A single tryptophan sits amid the helical binding site on this target, a sporulation initiation phosphotransferase B C-terminal domain-containing protein from Fictibacillus. Two arginines lie to one side of it, and a stretch of leucines and isoleucines to the other.

Target sequence: MSRDWSTLEVLRHARHDWLNQLQLIKANLSLGRTERANEIIEEIILFSRHESSLMNLKVPELAEYLITFNWLKHPIILETRVSGEAKNLSFAENELLDVCRFLFDMISQAVSPLAENRLVFTIANQKDFSSFMYRLTGSIHNEEAVKKGFEHFQKTHKLFDVIESYIHSDEVFLVLQLENAKN

Starting minibinder, 63 residues: SPEEELERLEQELREVLPENPELVRSYAAEGSAEEIIKERINELRARFKELLKAYKAAVAAAQ

In silico complex, binder last:
Amino acid sequence: MSRDWSTLEVLRHARHDWLNQLQLIKANLSLGRTERANEIIEEIILFSRHESSLMNLKVPELAEYLITFNWLKHPIILETRVSGEAKNLSFAENELLDVCRFLFDMISQAVSPLAENRLVFTIANQKDFSSFMYRLTGSIHNEEAVKKGFEHFQKTHKLFDVIESYIHSDEVFLVLQLENAKN
Amino acid sequence: SPEEELERLEQELREVLPENPELVRSYAAEGSAEEIIKERINELRARFKELLKAYKAAVAAAQ
Repeated sequence: MSRDWSTLEVLRHARHDWLNQLQLIKANLSLGRTERANEIIEEIILFSRHESSLMNLKVPELAEYLITFNWLKHPIILETRVSGEAKNLSFAENELLDVCRFLFDMISQAVSPLAENRLVFTIANQKDFSSFMYRLTGSIHNEEAVKKGFEHFQKTHKLFDVIESYIHSDEVFLVLQLENAKN
Repeated sequence: SPEEELERLEQELREVLPENPELVRSYAAEGSAEEIIKERINELRARFKELLKAYKAAVAAAQ
């Protein structure tokens, strides 16, 4: 089901990502594009903050899945965002991981693999609940499969309330809500 | 300069692990080298983050 990553495999992939970031900054600085280099640096800093925030949610298996997702070949590029205060989501980790695996796989099968498909997954923590937002932008060639996937998800994952959903040929959006743990 | 430090970091990152996955797996099989490599990579990561912060601060000060 999930991929087991050795420590050195993780480090090799992380190093490759850092080398790419360095090359991009260097290229823009060497061309005199200081404004563009600064934008890239700010994006890297923001990404690092989201990654740190994700690590603070007490969901280590979910975090590993999200952080390593783009290291495998998929027809979508994942970006994860976390906003709000740190919160312990361990009570929901297994179901949230199952939901993410299901939705990412279903969306991956529904998009045109030749298009630039970007999926932004956002965890937004509030005092009494958390929201989980999935926004795909790209080219969806099988909208009916996405619709059926959403219907199947609602039958099998009762922990989450669906707040909003819509499906278009170039955009899919889904908002789930989770109440805080009641213990 | 930030360009010189970026070049130095790039070179050190390339040297800490081989590009060849077969050689990386060979290092993993040894076990004892893994912790040294991890510590070195964490050090380089920290230097990269400090460089980015310093660059951002320098750009802000030039406003």

The binder has three helices and meets the target mainly through helix 1, the loop after it, and helix 3. Every structure and every effect on binding described here is computed rather than measured. Each mutant is made from, and compared with, the best design so far, called the template.

## P2F

The model suggests that P2F leaves affinity for the target far higher than before. Pro2, at the start of binder helix 1, has no stable contact, whereas Phe2 lies against target Ile25, Leu29 and Ile41. Covering this hydrophobic patch probably explains the gain. Binder helix 3 also adjusts, with Tyr55 trading its contact with target Leu29 for a hydrogen bond to Asn38. This mutant becomes the template.

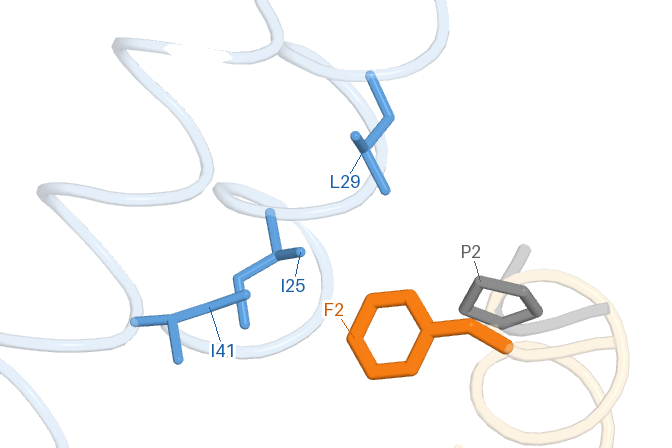
P2F beside target Ile25, Leu29 and Ile41, with the old side chain in gray, the new one in orange and target residues in blue. Only one of the repeated predictions is pictured each time, with dashes for its possible hydrogen bonds; some don't hold up in repeat predictions, and the text doesn't count them.

## K53R

Introduce K53R and the prediction is no real shift in binding. Lys53, on binder helix 3, only grazes target Ile45, and arginine does the same, keeping the charge without finding a new partner. The template is unchanged.

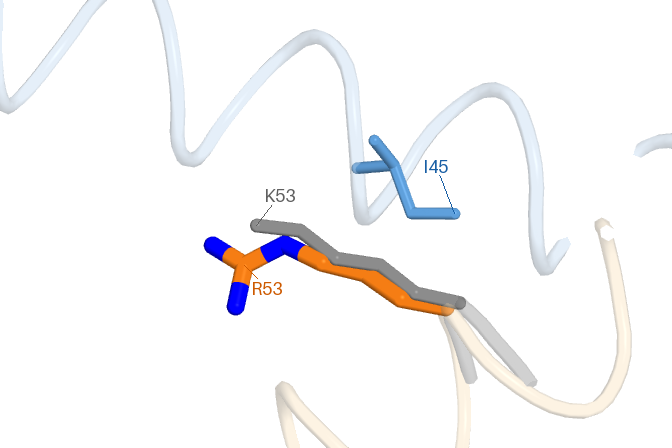
K53R shown with target Ile45.

## L52F

L52F, compared with the template, is predicted to reduce affinity sharply. Leu52 on binder helix 3 nestles among target Ile41, Ile44 and Ile45. The mutant cannot be placed reliably on the target, so its contacts are unknown. A plausible reading is that a rigid ring is too bulky for a space that fits leucine. Leu52 stays.

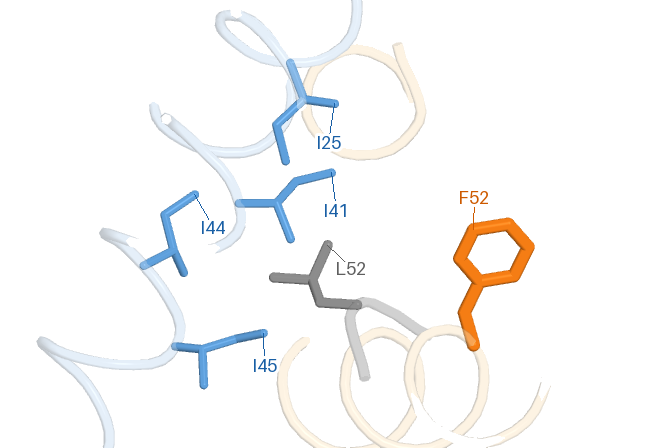
L52F laid onto the template's pose, with target Ile25, Ile41, Ile44 and Ile45.

## L17D+K49I

The predicted affinity of L17D+K49I exceeds that of the template. In the binder's loop, Leu17 rests on target Leu11 and Arg12 and hydrogen-bonds to Arg15 through its backbone. Asp17 instead forms a salt bridge with that arginine, while binder Pro18 takes over the packing and Val16 supplies a backbone hydrogen bond. On helix 3, Ile49 touches target Ser48, to which Lys49 made a hydrogen bond.

The new charge pair is an appealing explanation, but neither substitution is tested alone. Both enter the template, even though binder Val24 loses its contacts and Pro18 its hydrogen bond.

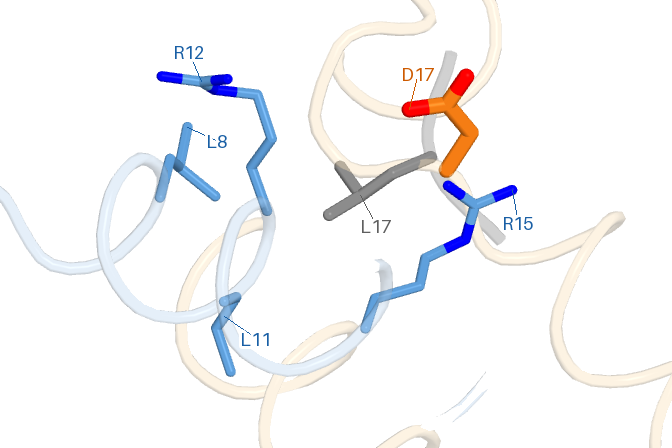
L17D with target Leu8, Leu11, Arg12 and Arg15.

## E7L

According to the model, E7L leaves affinity about where it was. Glu7 on binder helix 1 forms a salt bridge with target Lys26, and Leu7 leans against the same lysine. Nonpolar contact may make up for the lost charge pair, or the pair may be worth little. The template keeps Glu7.

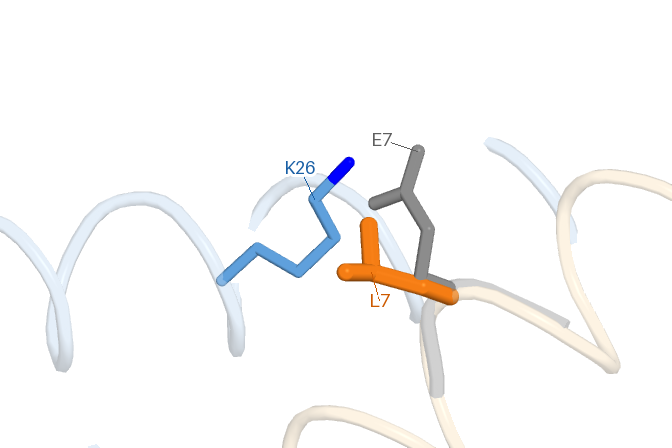
E7L next to target Lys26.

## E34D

Make E34D and what you get is essentially the same computed binding. Glu34, early in binder helix 3, sits against target Thr7 and Leu8, and the shorter aspartate reaches both. Binder Ile41 picks up a contact with target Arg15, to no evident benefit. The substitution is not carried forward.

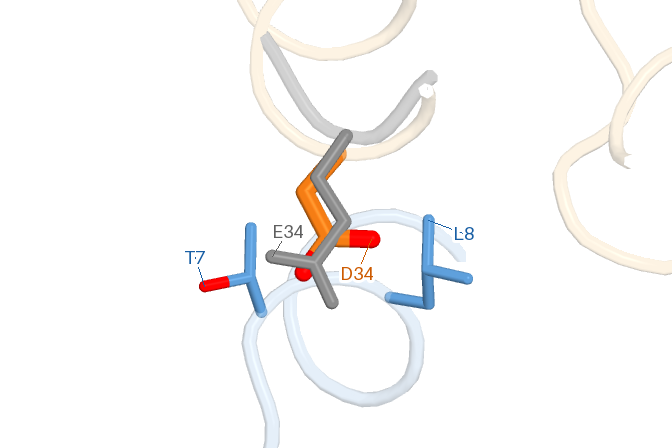
E34D with target Thr7 and Leu8.

## F2M

Relative to the template, F2M is predicted to preserve affinity. Binder Phe2 now covers target Leu29 and Ile41, which Met2 only brushes, and the hydrogen bond from binder Tyr55 to target Asn38 disappears. These thinner contacts do not explain the level result, though it suggests that a flexible nonpolar side chain can stand in for the ring. Phe2 remains.

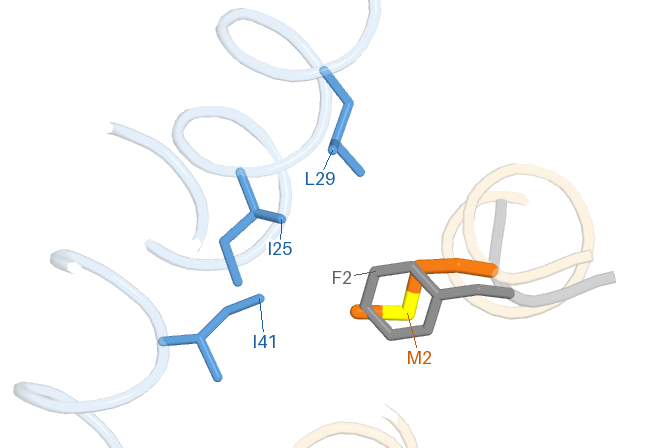
F2M facing target Ile25, Leu29 and Ile41.

## F2Y

The modelled affinity conferred by F2Y trails that of the template. Binder Tyr2 keeps phenylalanine's contact with target Leu29 but loses Ile41. Binder Tyr55 again gives up its bond to target Asn38, a loss tolerated in F2M. The likelier cause is the added hydroxyl, which is costly to bury against a nonpolar patch and may displace the ring. The template keeps Phe2.

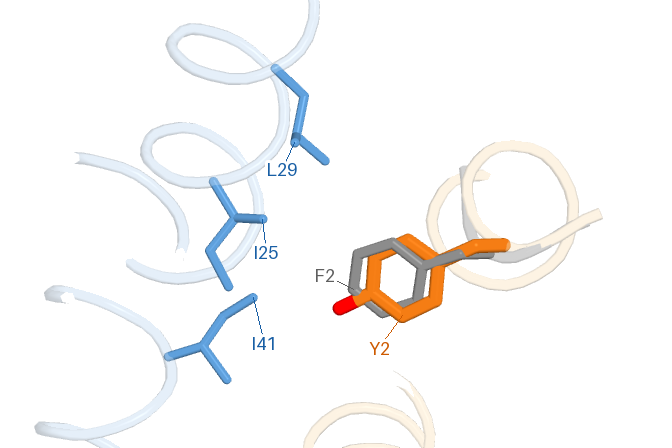
F2Y with target Ile25, Leu29 and Ile41.

## E3K+R45K

The model suggests that E3K+R45K leaves affinity much as before. On binder helix 1, Glu3 skims target Leu29 and Lys3 skims Ser30. On helix 3, Lys45 lies along target Trp18 as Arg45 does, but exchanges a hydrogen bond to Gln21 for a salt bridge with Glu51. Meanwhile, the salt bridge from binder Glu7 to target Lys26 becomes a simple contact. These changes may cancel or may each be small, and neither substitution is kept.

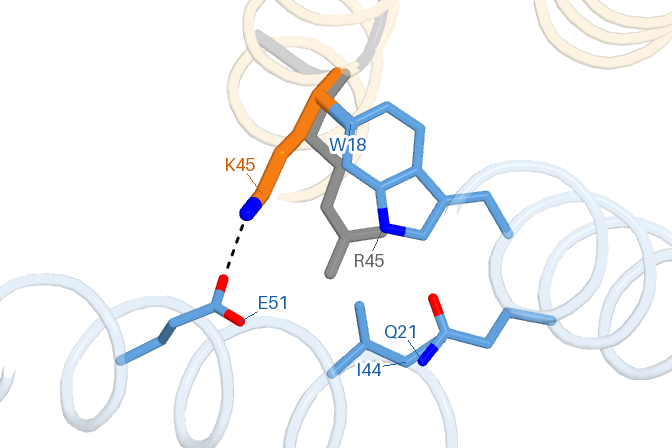
R45K among target Trp18, Gln21, Ile44 and Glu51.

## E3R

Introduce E3R and predicted binding holds steady. Where binder Glu3 hardly reaches target Leu29, Arg3 settles against it and hydrogen-bonds to Ser30. Such bonds at the rim of an interface compete with water, which may be why the added contact brings no gain. Glu3 stays.

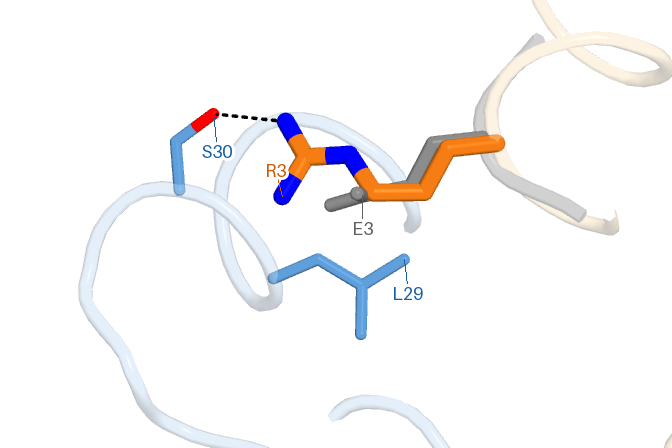
E3R beside target Leu29 and Ser30.

## F48E

F48E is expected to preserve the template's affinity. Phe48 on binder helix 3 touches target Gln21, Leu22, Ile25 and Ile44, and Glu48 retains only Leu22. Elsewhere, binder Glu10 gains packing against target Lys26, and binder Ile41 against target Arg15. The contacts do not readily explain why so much lost packing is tolerated, but the ring appears dispensable. The template is unchanged.

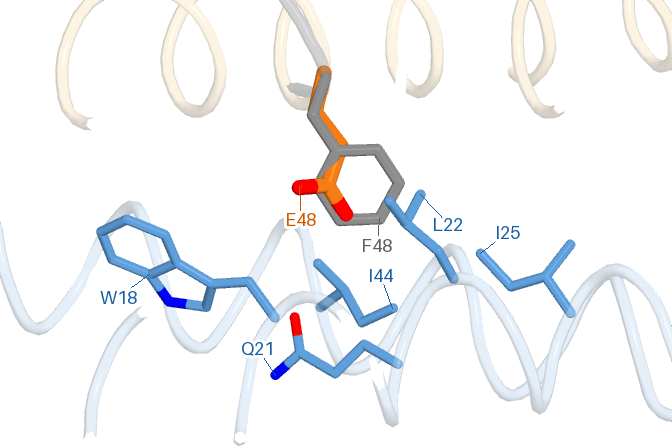
F48E with target Trp18, Gln21, Leu22, Ile25 and Ile44.

## F48R

The computed affinity of F48R falls below that of the template. Binder Arg48 touches target Trp18 and Leu22 and hydrogen-bonds to Gln21, giving up Ile25 and Ile44. Binder Val16 also loses its backbone bond to target Arg15, and binder Ile37 its contact with target Leu11. Since glutamate is tolerated here, losing the ring is not a sufficient explanation. Arginine's length or positive charge may unsettle the wider interface. Phe48 is retained.

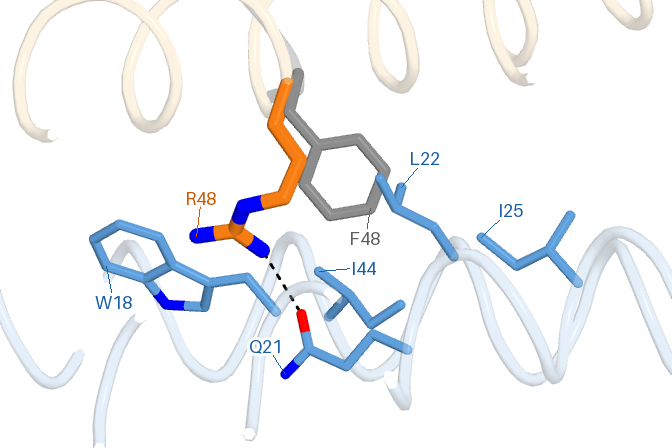
F48R among target Trp18, Gln21, Leu22, Ile25 and Ile44.

## E19D+R45L

In the model, E19D+R45L leaves affinity roughly unchanged. Asp19 in the binder's loop keeps the salt bridge that Glu19 makes with target Arg12. On helix 3, Leu45 still rests on target Trp18 but cannot make arginine's hydrogen bond to Gln21. Binder Pro18 and Phe48 lose touch with target Arg12 and Gln21, respectively. Keeping the charge pair and the tryptophan contact may be enough. Neither substitution is adopted.

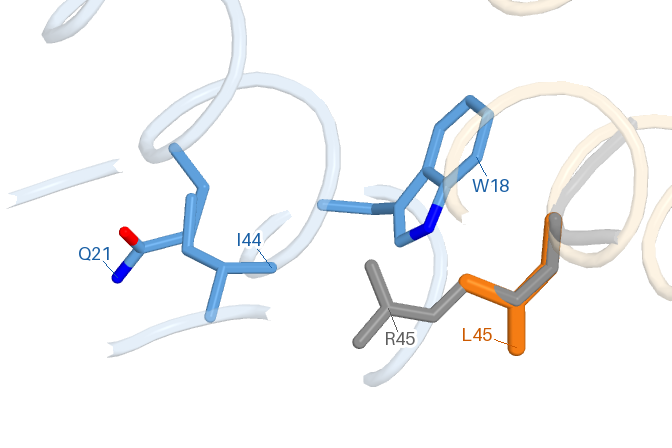
R45L with target Trp18, Gln21 and Ile44.

## Y55H

Put in Y55H and there is no appreciable shift in modelled binding. Tyr55, late in binder helix 3, hydrogen-bonds to target Asn38 and touches target Ile41. The smaller histidine keeps only the hydrogen bond, which suggests that the extra packing adds little. Tyr55 stays.

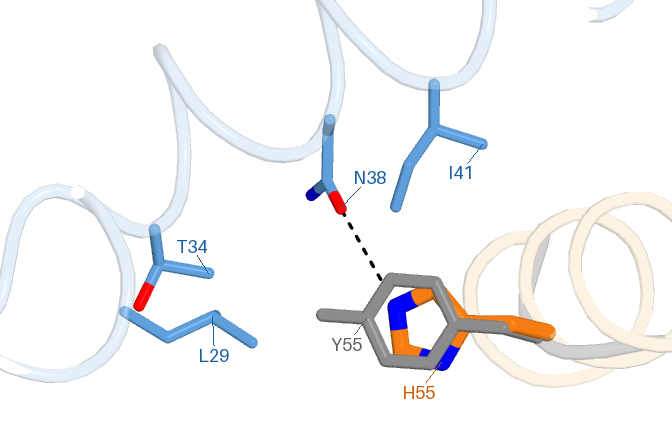
Y55H near target Leu29, Thr34, Asn38 and Ile41.

## I41L

I41L, compared with the template, is predicted to enhance affinity. The binder's own Ile41, on helix 3, contacts target Leu11 and Trp18, whereas Leu41 contacts Leu11 and Arg15. The two side chains are the same size, so shape probably matters: leucine branches farther from the backbone and may fit better along the arginine's nonpolar stem. Its greater preference for helices could also help. Leu41 joins the template.

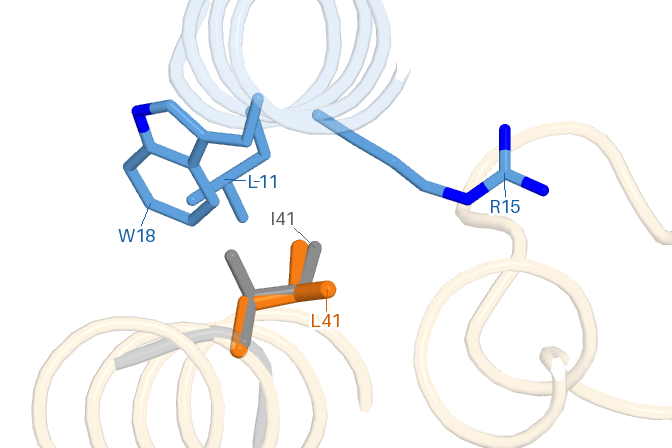
Binder substitution I41L with target Leu11, Arg15 and Trp18.

## L6K

The affinity predicted for L6K trails that of the template. Leu6 on binder helix 1 covers target Leu22 and Ile25, while Lys6 reaches only Leu22. Binder Phe2 also lifts away from target Leu29 and Ile41, and binder Glu10 loses its salt bridge with target Lys26. A charge on this hydrophobic surface seems to loosen the first part of the helix. Leu6 is kept.

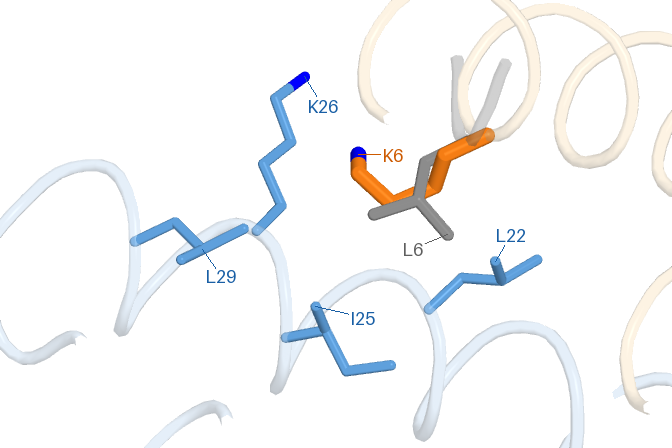
L6K beside target Leu22, Ile25, Lys26 and Leu29.

## L52S

The model suggests that L52S leaves affinity far lower than before. In this template, binder Leu52 meets four target isoleucines, Ile25, Ile41, Ile44 and Ile45. Ser52 touches only Ile45, and binder Lys56 loses its own contact with that residue. A small polar side chain probably leaves the hydrophobic hollow unfilled. Together with L52F, this points to a narrow requirement for size and shape, and Leu52 stays.

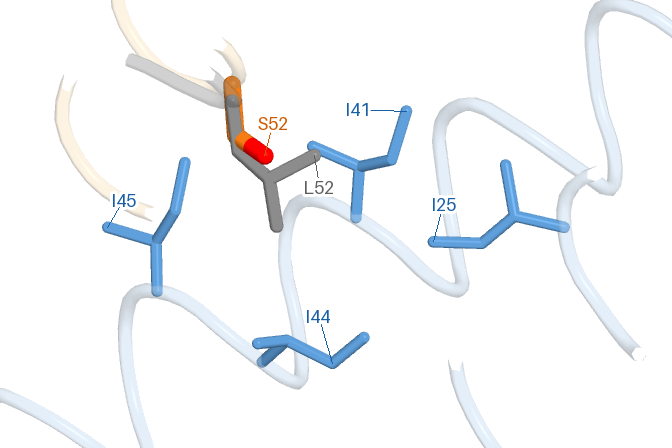
L52S among target Ile25, Ile41, Ile44 and Ile45.

## The design and the site

The best design overall carries P2F+L17D+I41L+K49I. It is predicted to bind far better than the starting design, and its interface is modelled with confidence.

Final sequence: SFEEELERLEQELREVDPENPELVRSYAAEGSAEEIIKERLNELRARFIELLKAYKAAVAAAQ

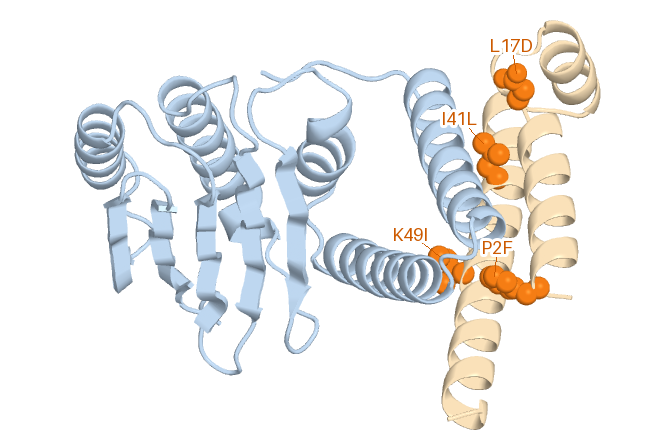
The whole final complex, with the target in pale blue, the binder in pale orange and the side chains that differ from the start as orange spheres.

Above all, the predictions favor well-fitted nonpolar side chains over the target surface formed by Leu22, Ile25, Leu29, Ile41, Ile44 and Ile45. That means leucine at binder positions 52 and 6, and phenylalanine or methionine at position 2. Near target Leu11 and Arg15, they favor leucine over isoleucine at binder position 41. They also favor binder Asp17, paired with target Arg15, together with binder Ile49, although the share of each is unknown.

There is more freedom at binder positions 3, 7, 19, 34, 45, 53 and 55, where the substitutions tried, some only in pairs, leave predicted binding level. Even so, every variant at 19 is acidic, every variant at 45 touches target Trp18, and both residues tried at 55 can hydrogen-bond to target Asn38.

The predictions argue most strongly against a bulky ring or a small polar residue at binder position 52, and against proline at 2. They also disfavor tyrosine at 2, lysine at 6 and arginine at 48, a position that accepts either phenylalanine or glutamate.